# Reshaping an antibody interface with a PemK family transcriptional regulator

The target, a PemK family transcriptional regulator: MLRGEVWWAEMPLPAGRRPVLLLSRNSAYKVRTSVTVALITRTVRGIPVEVPLGRDDAMPENCVVNLDNILTIPRSKLIERITELSPSKMGAVAKAVIFALDLEI

The starting antibody Fv: VH: EVQLVQSGAEVKKPGASVKVSCKASGYTFTNYAMHWVRQAPGQGLEWIGGIWPLRGTAKYRQKFQGRVTMTADTSTSTVYMELSSLRSEDTAVYYCARDNNDETENEHKSGFAVWGQGTLVTVSS VL: DVQVTQSPSSLSASVGDRVTITCRSSQSLLLFSGGNALSWYLHKPGKAPQLLIYEASNRASGVPDRFSGSGSGTDFTLTISSLQPEDFATYYCMQSYRLPDTFGQGTKVEIK

The two are predicted to dock like this:
Amino acid sequence: MLRGEVWWAEMPLPAGRRPVLLLSRNSAYKVRTSVTVALITRTVRGIPVEVPLGRDDAMPENCVVNLDNILTIPRSKLIERITELSPSKMGAVAKAVIFALDLEI
Amino acid sequence: EVQLVQSGAEVKKPGASVKVSCKASGYTFTNYAMHWVRQAPGQGLEWIGGIWPLRGTAKYRQKFQGRVTMTADTSTSTVYMELSSLRSEDTAVYYCARDNNDETENEHKSGFAVWGQGTLVTVSS
Amino acid sequence: DVQVTQSPSSLSASVGDRVTITCRSSQSLLLFSGGNALSWYLHKPGKAPQLLIYEASNRASGVPDRFSGSGSGTDFTLTISSLQPEDFATYYCMQSYRLPDTFGQGTKVEIK
Repeated sequence: MLRGEVWWAEMPLPAGRRPVLLLSRNSAYKVRTSVTVALITRTVRGIPVEVPLGRDDAMPENCVVNLDNILTIPRSKLIERITELSPSKMGAVAKAVIFALDLEI
Repeated sequence: EVQLVQSGAEVKKPGASVKVSCKASGYTFTNYAMHWVRQAPGQGLEWIGGIWPLRGTAKYRQKFQGRVTMTADTSTSTVYMELSSLRSEDTAVYYCARDNNDETENEHKSGFAVWGQGTLVTVSS
Repeated sequence: DVQVTQSPSSLSASVGDRVTITCRSSQSLLLFSGGNALSWYLHKPGKAPQLLIYEASNRASGVPDRFSGSGSGTDFTLTISSLQPEDFATYYCMQSYRLPDTFGQGTKVEIK
């Protein structure tokens, strides 16, 4: 598990099985029982907190990372890795996090 | 109407390169990925790679990595596939095919409904 | 890579017969949208492949209703309910869950 990987995760109903983007720093995955993730959804609102993903990111379908939906979940809820996002895409994710959390940098 | 029109047949020697064109019409060119699929004589269909003009990315099957380049010219709505270091086993009909999926929409549609007519590439000594 | 394997490799049938072709994937093709990233094509010599079925079970525009698709996850079926003379062709399944997109080896359907 590394930051920038996309995994299938078991989320509470009604969401159920959903893809999530790993956001925790790389060192966290070896030592922590919980990890910070962003939800990936099909619903697009076209706002700065959304980062589009597609088949050229090795996702099975078009979707968005929604950085308004940042969660901490048990590591044991991560089921299967789907892909790893490029550095360029993770740059877009970083900008979306800055916007979503109103960070000053 | 949505159409894909490919360049004509090519005859090449081993070690040469070939560049096949696929001109699209009848739709918003940048909204859809374009794939290349080939069929060698007596063989099945083989995916070579695809290009996503909206994102400016191309992805290739590993066996072609380093020998294939796919490019798009948005001003002419044309996709190109260049295959280098040709061998006799590269003799095939090469098809362009448009992904059903509109990259600007959420609804996923799998498969390729629109195909070019095919381009025969013959590699012979 | 995701592999898809068709069965049978070839078959002979009479006009009016029900024909069934199977496609098995090495991993699940189930999308979180609920669909499956599996499509079926008809291919005749000298012509481009023709999409018959997309998302495992949806008939493409202009495809006769004798063609139907079913299945989910790893196991998929194309059925021709009443074989016609024009259905002589090679049929392919293709997965599009994960690049590279991969085709089955093909099933040649011959009319007796």

Antibody residues carry H: or L: for the heavy or light chain and are numbered sequentially along each; unprefixed residues are the target's. The site ran from helical Arg55 and Asp56, across Pro60, Glu61 and Asn62 in a loop, to a patch including Trp8, Pro19 and Arg42. All structures and binding outcomes here were computed, not measured.

## H:R55K/L:Q27H

Carrying H:R55K/L:Q27H, the antibody was predicted to attach more firmly than the starting design. In CDR-H2, lysine preserved arginine's salt bridge to Asp56. In CDR-L1, histidine hydrogen-bonded to Glu80, which glutamine had only brushed. That bond may explain the gain, although neither replacement was tested alone. This mutant became the baseline.

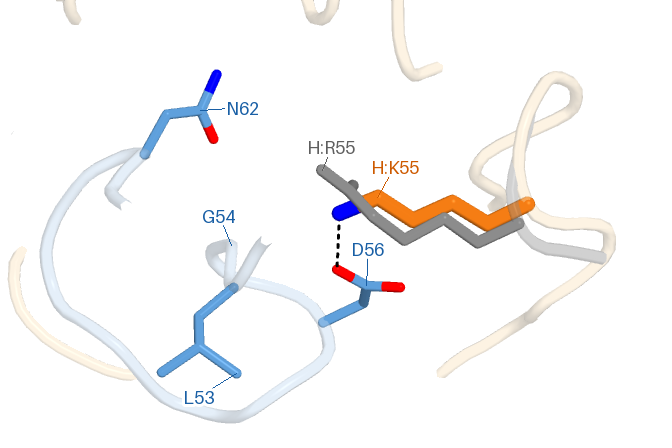
H:R55K near Asp56 and Asn62, with the old side chain gray, the new one orange and target residues blue. Throughout, dashed lines are the polar contacts of just the one model drawn; the text follows the consensus of the predictions, so the two can differ.

## H:E105T/L:L99W

Against the baseline, the H:E105T/L:L99W mutant's modelled hold was looser. H:Thr105 gained a backbone hydrogen bond to Asn62, but tryptophan in CDR-L3 lost leucine's packing against Arg55. CDR-H2 contacts with Asp56 also disappeared, suggesting that the bulky indole disturbed the fit around the helix.

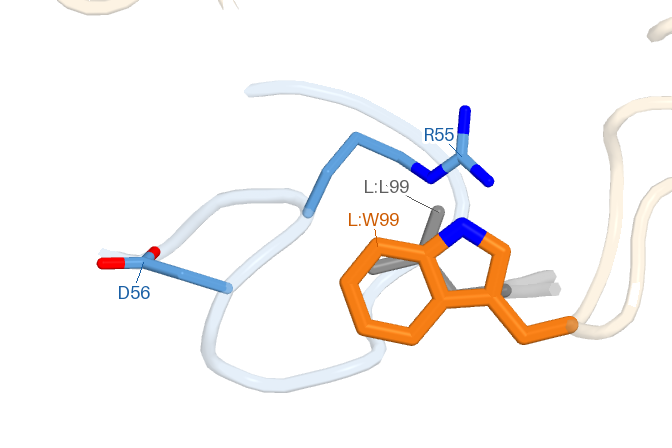
L:L99W beside Arg55 and Asp56.

## L:L31I/L:Y97F

In the L:L31I/L:Y97F mutant, predicted recognition was poorer. Isoleucine lay against Pro60 and Glu61 as leucine had. Phenylalanine kept tyrosine's contact with Pro60 but, lacking the hydroxyl, lost the hydrogen bond to Trp8, the likelier cause of the decline.

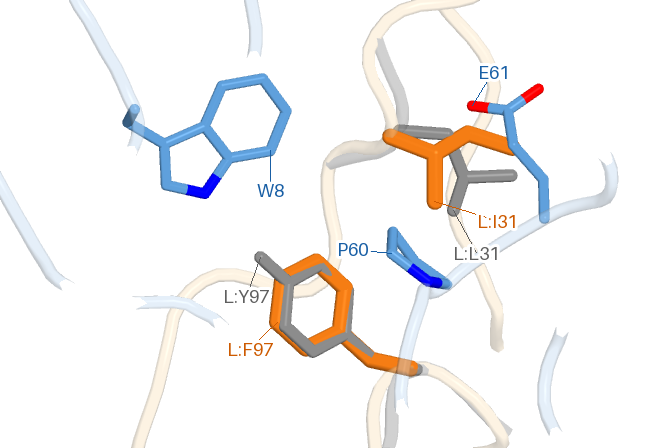
L:L31I/L:Y97F with Trp8, Pro60 and Glu61.

## H:N101S/L:S33A

With H:N101S/L:S33A, the antibody was expected to attach less firmly. The shorter serine in CDR-H3 lost asparagine's hydrogen bond to Asn62. Alanine gave up L:Ser33's hydrogen bonds to Glu61 and most of its contact with Arg42, and the L:His27 bond to Glu80 went too. Trimming either polar side chain could have been responsible.

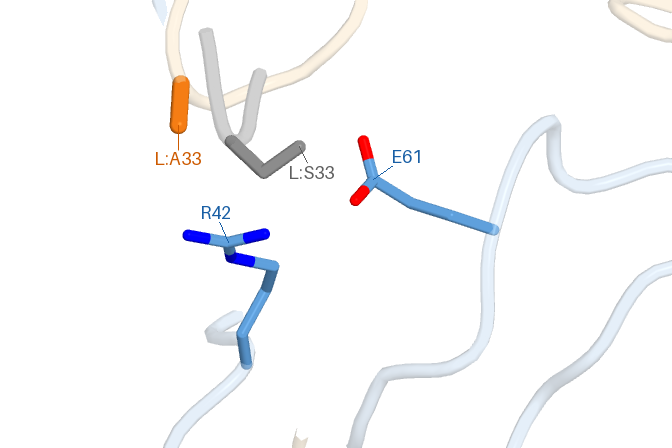
L:S33A next to Arg42 and Glu61.

## H:K59S/L:D101E

The computed hold of H:K59S/L:D101E was far looser than the baseline's. H:Lys59 had rested against Asp56, and L:Asp101 had formed a salt bridge with Arg55. The mutant could not be placed reliably on the target, so disrupted charge matching around the helix remained only a conjecture.

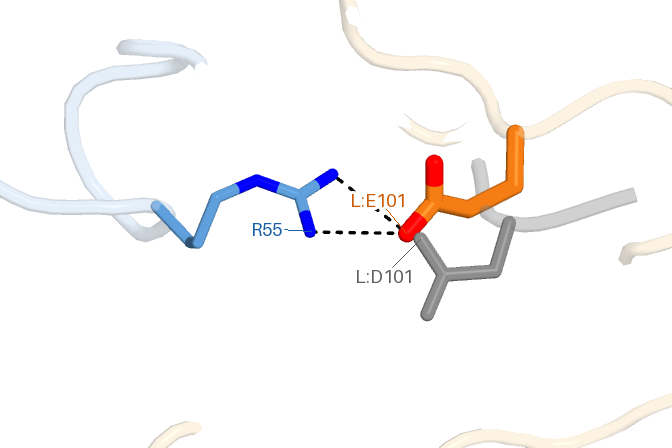
L:D101E with Arg55.

## H:W52K/L:L31T

Predicted recognition was much poorer in H:W52K/L:L31T. H:Trp52 had covered Arg55 and Asp56, and L:Leu31 had covered Pro60 and Glu61. No dependable model of the complex emerged, but exchanging a broad ring for a positive charge beside Arg55 was plausibly costly.

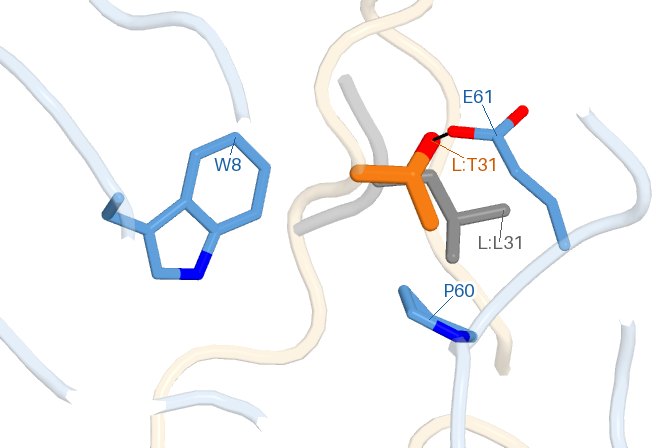
L:L31T near Trp8, Pro60 and Glu61.

## H:H108A/L:L30S

Carrying H:H108A/L:L30S, the antibody was predicted to attach about as firmly as before. Histidine's packing against Glu61 dwindled to a glancing contact, while serine lost L:Leu30's backbone hydrogen bond to Arg17 and only grazed Trp8. Neither interaction seemed essential in this background. The baseline stayed unchanged.

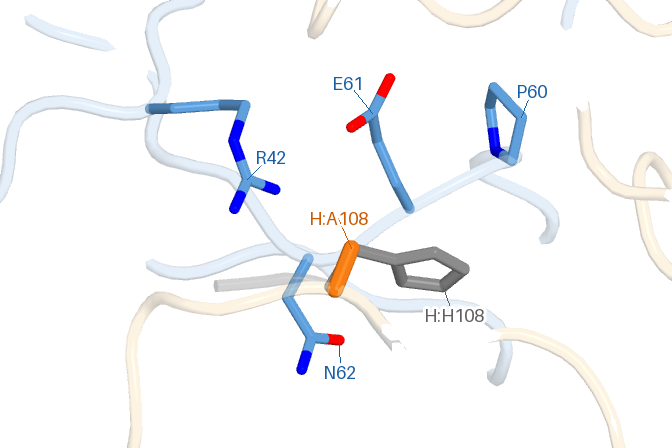
H:H108A amid Arg42, Pro60, Glu61 and Asn62.

## H:N101Q/L:D101E

Relative to the baseline, H:N101Q/L:D101E had a looser modelled hold. Each replacement added one methylene. Glutamine lost the hydrogen bond to Asn62; glutamate kept the salt bridge to Arg55, but H:Asp99 lost its own bridge to that arginine. These polar contacts apparently depended on length as well as functional group.

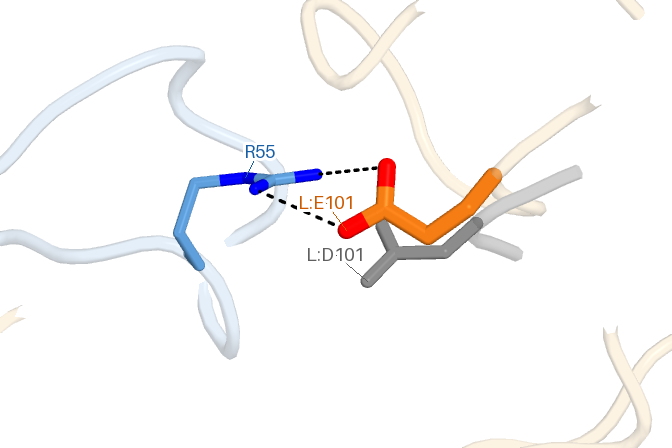
L:D101E alongside Arg55.

## L:L31T/L:F32H

In L:L31T/L:F32H, computed recognition was far poorer. L:Phe32 had nestled among Trp8, Pro19, Arg42, Glu61 and Cys63. Histidine lost the packing against Glu61 and Cys63 and the backbone hydrogen bond to Glu61, while threonine traded leucine's packing on Glu61 for a hydrogen bond. This patch seemed to prefer nonpolar bulk, though the two effects could not be separated.

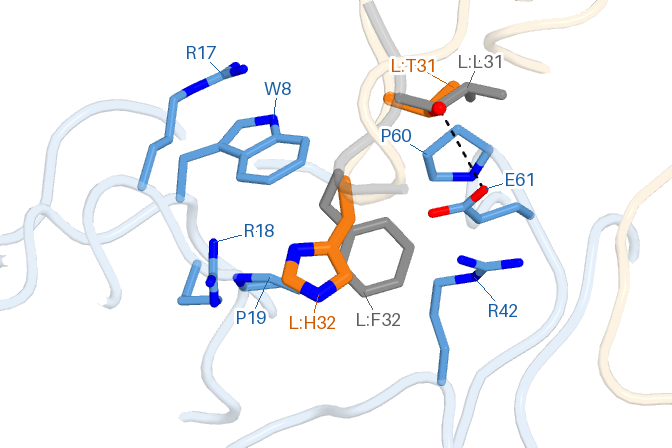
L:L31T/L:F32H among Trp8, Pro19, Arg42, Pro60 and Glu61.

## H:S110T/L:L99F

With H:S110T/L:L99F, the antibody was expected to attach more firmly. Phenylalanine kept leucine's contact with Arg55 and also reached Ala58, perhaps fitting where tryptophan had been too large. Neither H:Ser110 nor its replacement touched the target steadily, so any contribution there was probably indirect.

Elsewhere, H:His108 gained packing against Arg55 and a hydrogen bond to the Asn62 backbone. The gains apparently outweighed losing the H:Thr57 bond to Asp56 and the H:Asp99 bridge to Arg55, and bringing H:Lys55 near the similarly charged Lys89. Both replacements entered the baseline.

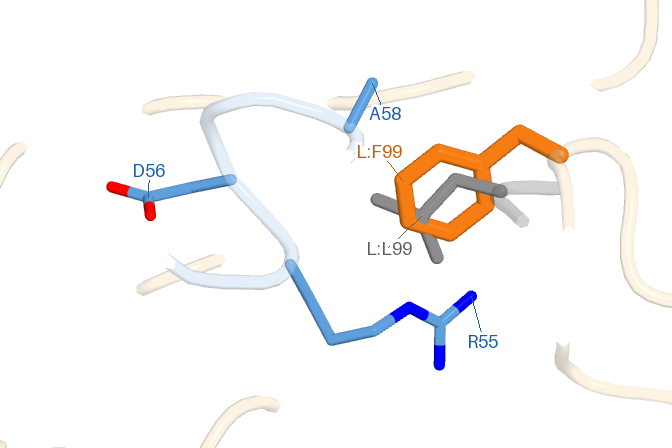
L:L99F with Arg55, Asp56 and Ala58.

## L:H27T/L:F32K

Against that baseline, the predicted hold of L:H27T/L:F32K was much looser. The replacements removed the histidine bonded to Glu80 and the ring seated among Trp8, Pro19 and Arg42. The new arrangement was too uncertain to interpret, but a charged lysine was probably a poor substitute for that ring, especially beside an arginine.

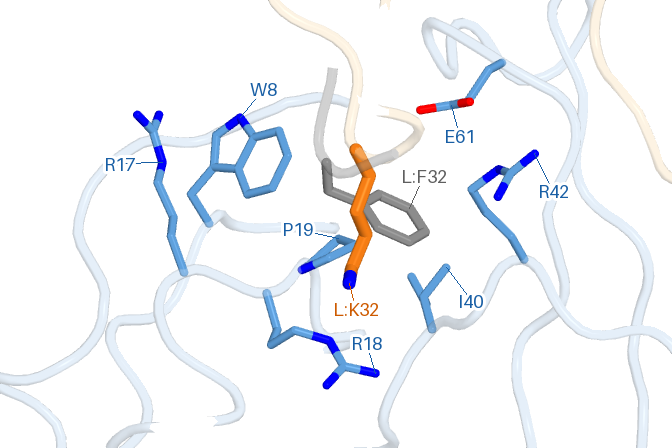
L:F32K near Trp8, Pro19, Arg42 and Glu61.

## H:W52F/L:L30R

Modelled recognition was better in H:W52F/L:L30R. Phenylalanine preserved tryptophan's packing against Arg55 and Asp56, while L:Arg30, like the leucine before it, scarcely met the target. H:Thr57 and H:Asp99 regained their bonds, and H:Glu103 hydrogen-bonded to the Arg55 backbone and escaped a like-charge approach to Asp56, although H:Lys55 lost its salt bridge. The smaller ring may have let the loops settle, but its effect was not isolated. This mutant became the baseline.

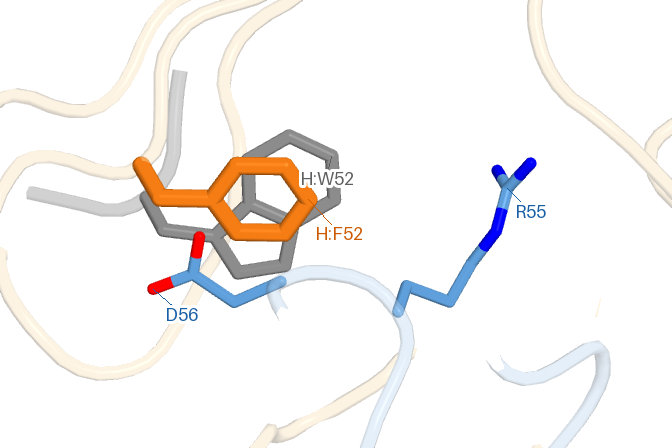
H:W52F beside Arg55 and Asp56.

## H:N101M/H:E107R

Carrying H:N101M/H:E107R, the antibody was predicted to attach less firmly. Methionine leaned on Asn62 without asparagine's hydrogen bond, and arginine lost H:Glu107's backbone bond to Asn62, merely skimming Arg42. H:Asn106 gained a bond to the Arg42 backbone, but H:Glu103 and H:His108 lost contacts with the helix, suggesting a broader disturbance of CDR-H3.

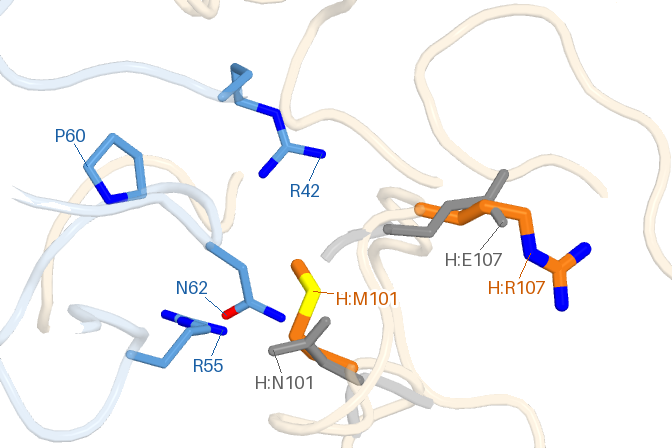
H:N101M/H:E107R with Arg42, Arg55, Pro60 and Asn62.

## H:F52G/L:D101Y

The computed hold of H:F52G/L:D101Y was far looser than the baseline's. Glycine removed the ring lying against Arg55 and Asp56, and tyrosine removed a charge paired with Arg55. No trustworthy placement resulted, plausibly because that arginine lost both partners at once.

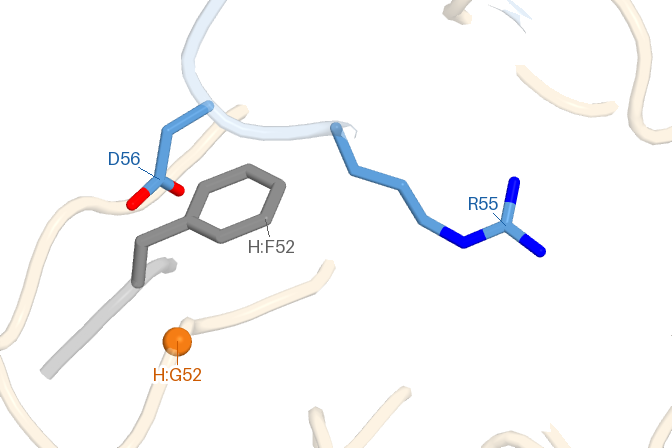
H:F52G next to Arg55 and Asp56.

## What this target wants from a binder

The best design combined H:W52F/H:R55K/H:S110T with L:Q27H/L:L30R/L:L99F. Its interface was modelled with confidence, and it was predicted to bind far better than the starting antibody.

Its sequence: VH: EVQLVQSGAEVKKPGASVKVSCKASGYTFTNYAMHWVRQAPGQGLEWIGGIFPLKGTAKYRQKFQGRVTMTADTSTSTVYMELSSLRSEDTAVYYCARDNNDETENEHKTGFAVWGQGTLVTVSS VL: DVQVTQSPSSLSASVGDRVTITCRSSHSLRLFSGGNALSWYLHKPGKAPQLLIYEASNRASGVPDRFSGSGSGTDFTLTISSLQPEDFATYYCMQSYRFPDTFGQGTKVEIK

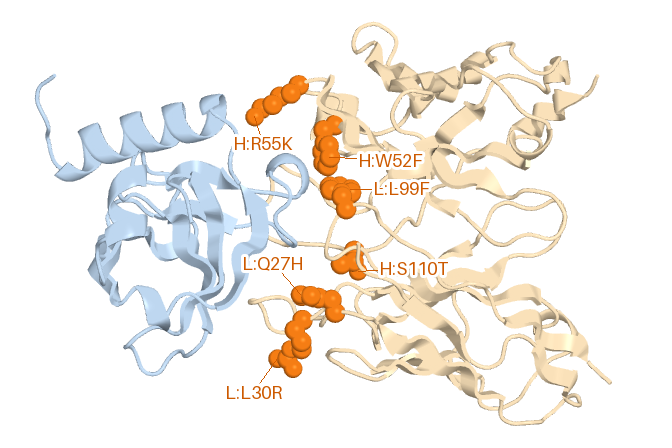
The whole complex, with the target pale blue, the antibody pale orange and side chains differing from the start as orange spheres.

Around Arg55, the predictions favored short acidic side chains at H:Asp99 and L:Asp101, together with moderately sized rings at H:Phe52 and L:Phe99. Across Trp8, Pro19, Pro60 and Glu61, they favored nonpolar packing from L:Phe32 and L:Leu31. The preferred hydrogen bonds joined H:Asn101 to Asn62, L:Ser33 to Glu61, L:Tyr97 to Trp8 and L:His27 to Glu80.

The predictions argued against polar or charged substitutes for L:Phe32, losing the ring at H:Phe52, enlarging L:Phe99 to tryptophan, removing hydrogen-bonding hydroxyls, and altering H:Asn101 or L:Asp101 even conservatively. Because every mutant paired two replacements, each preference for a single position remained an inference.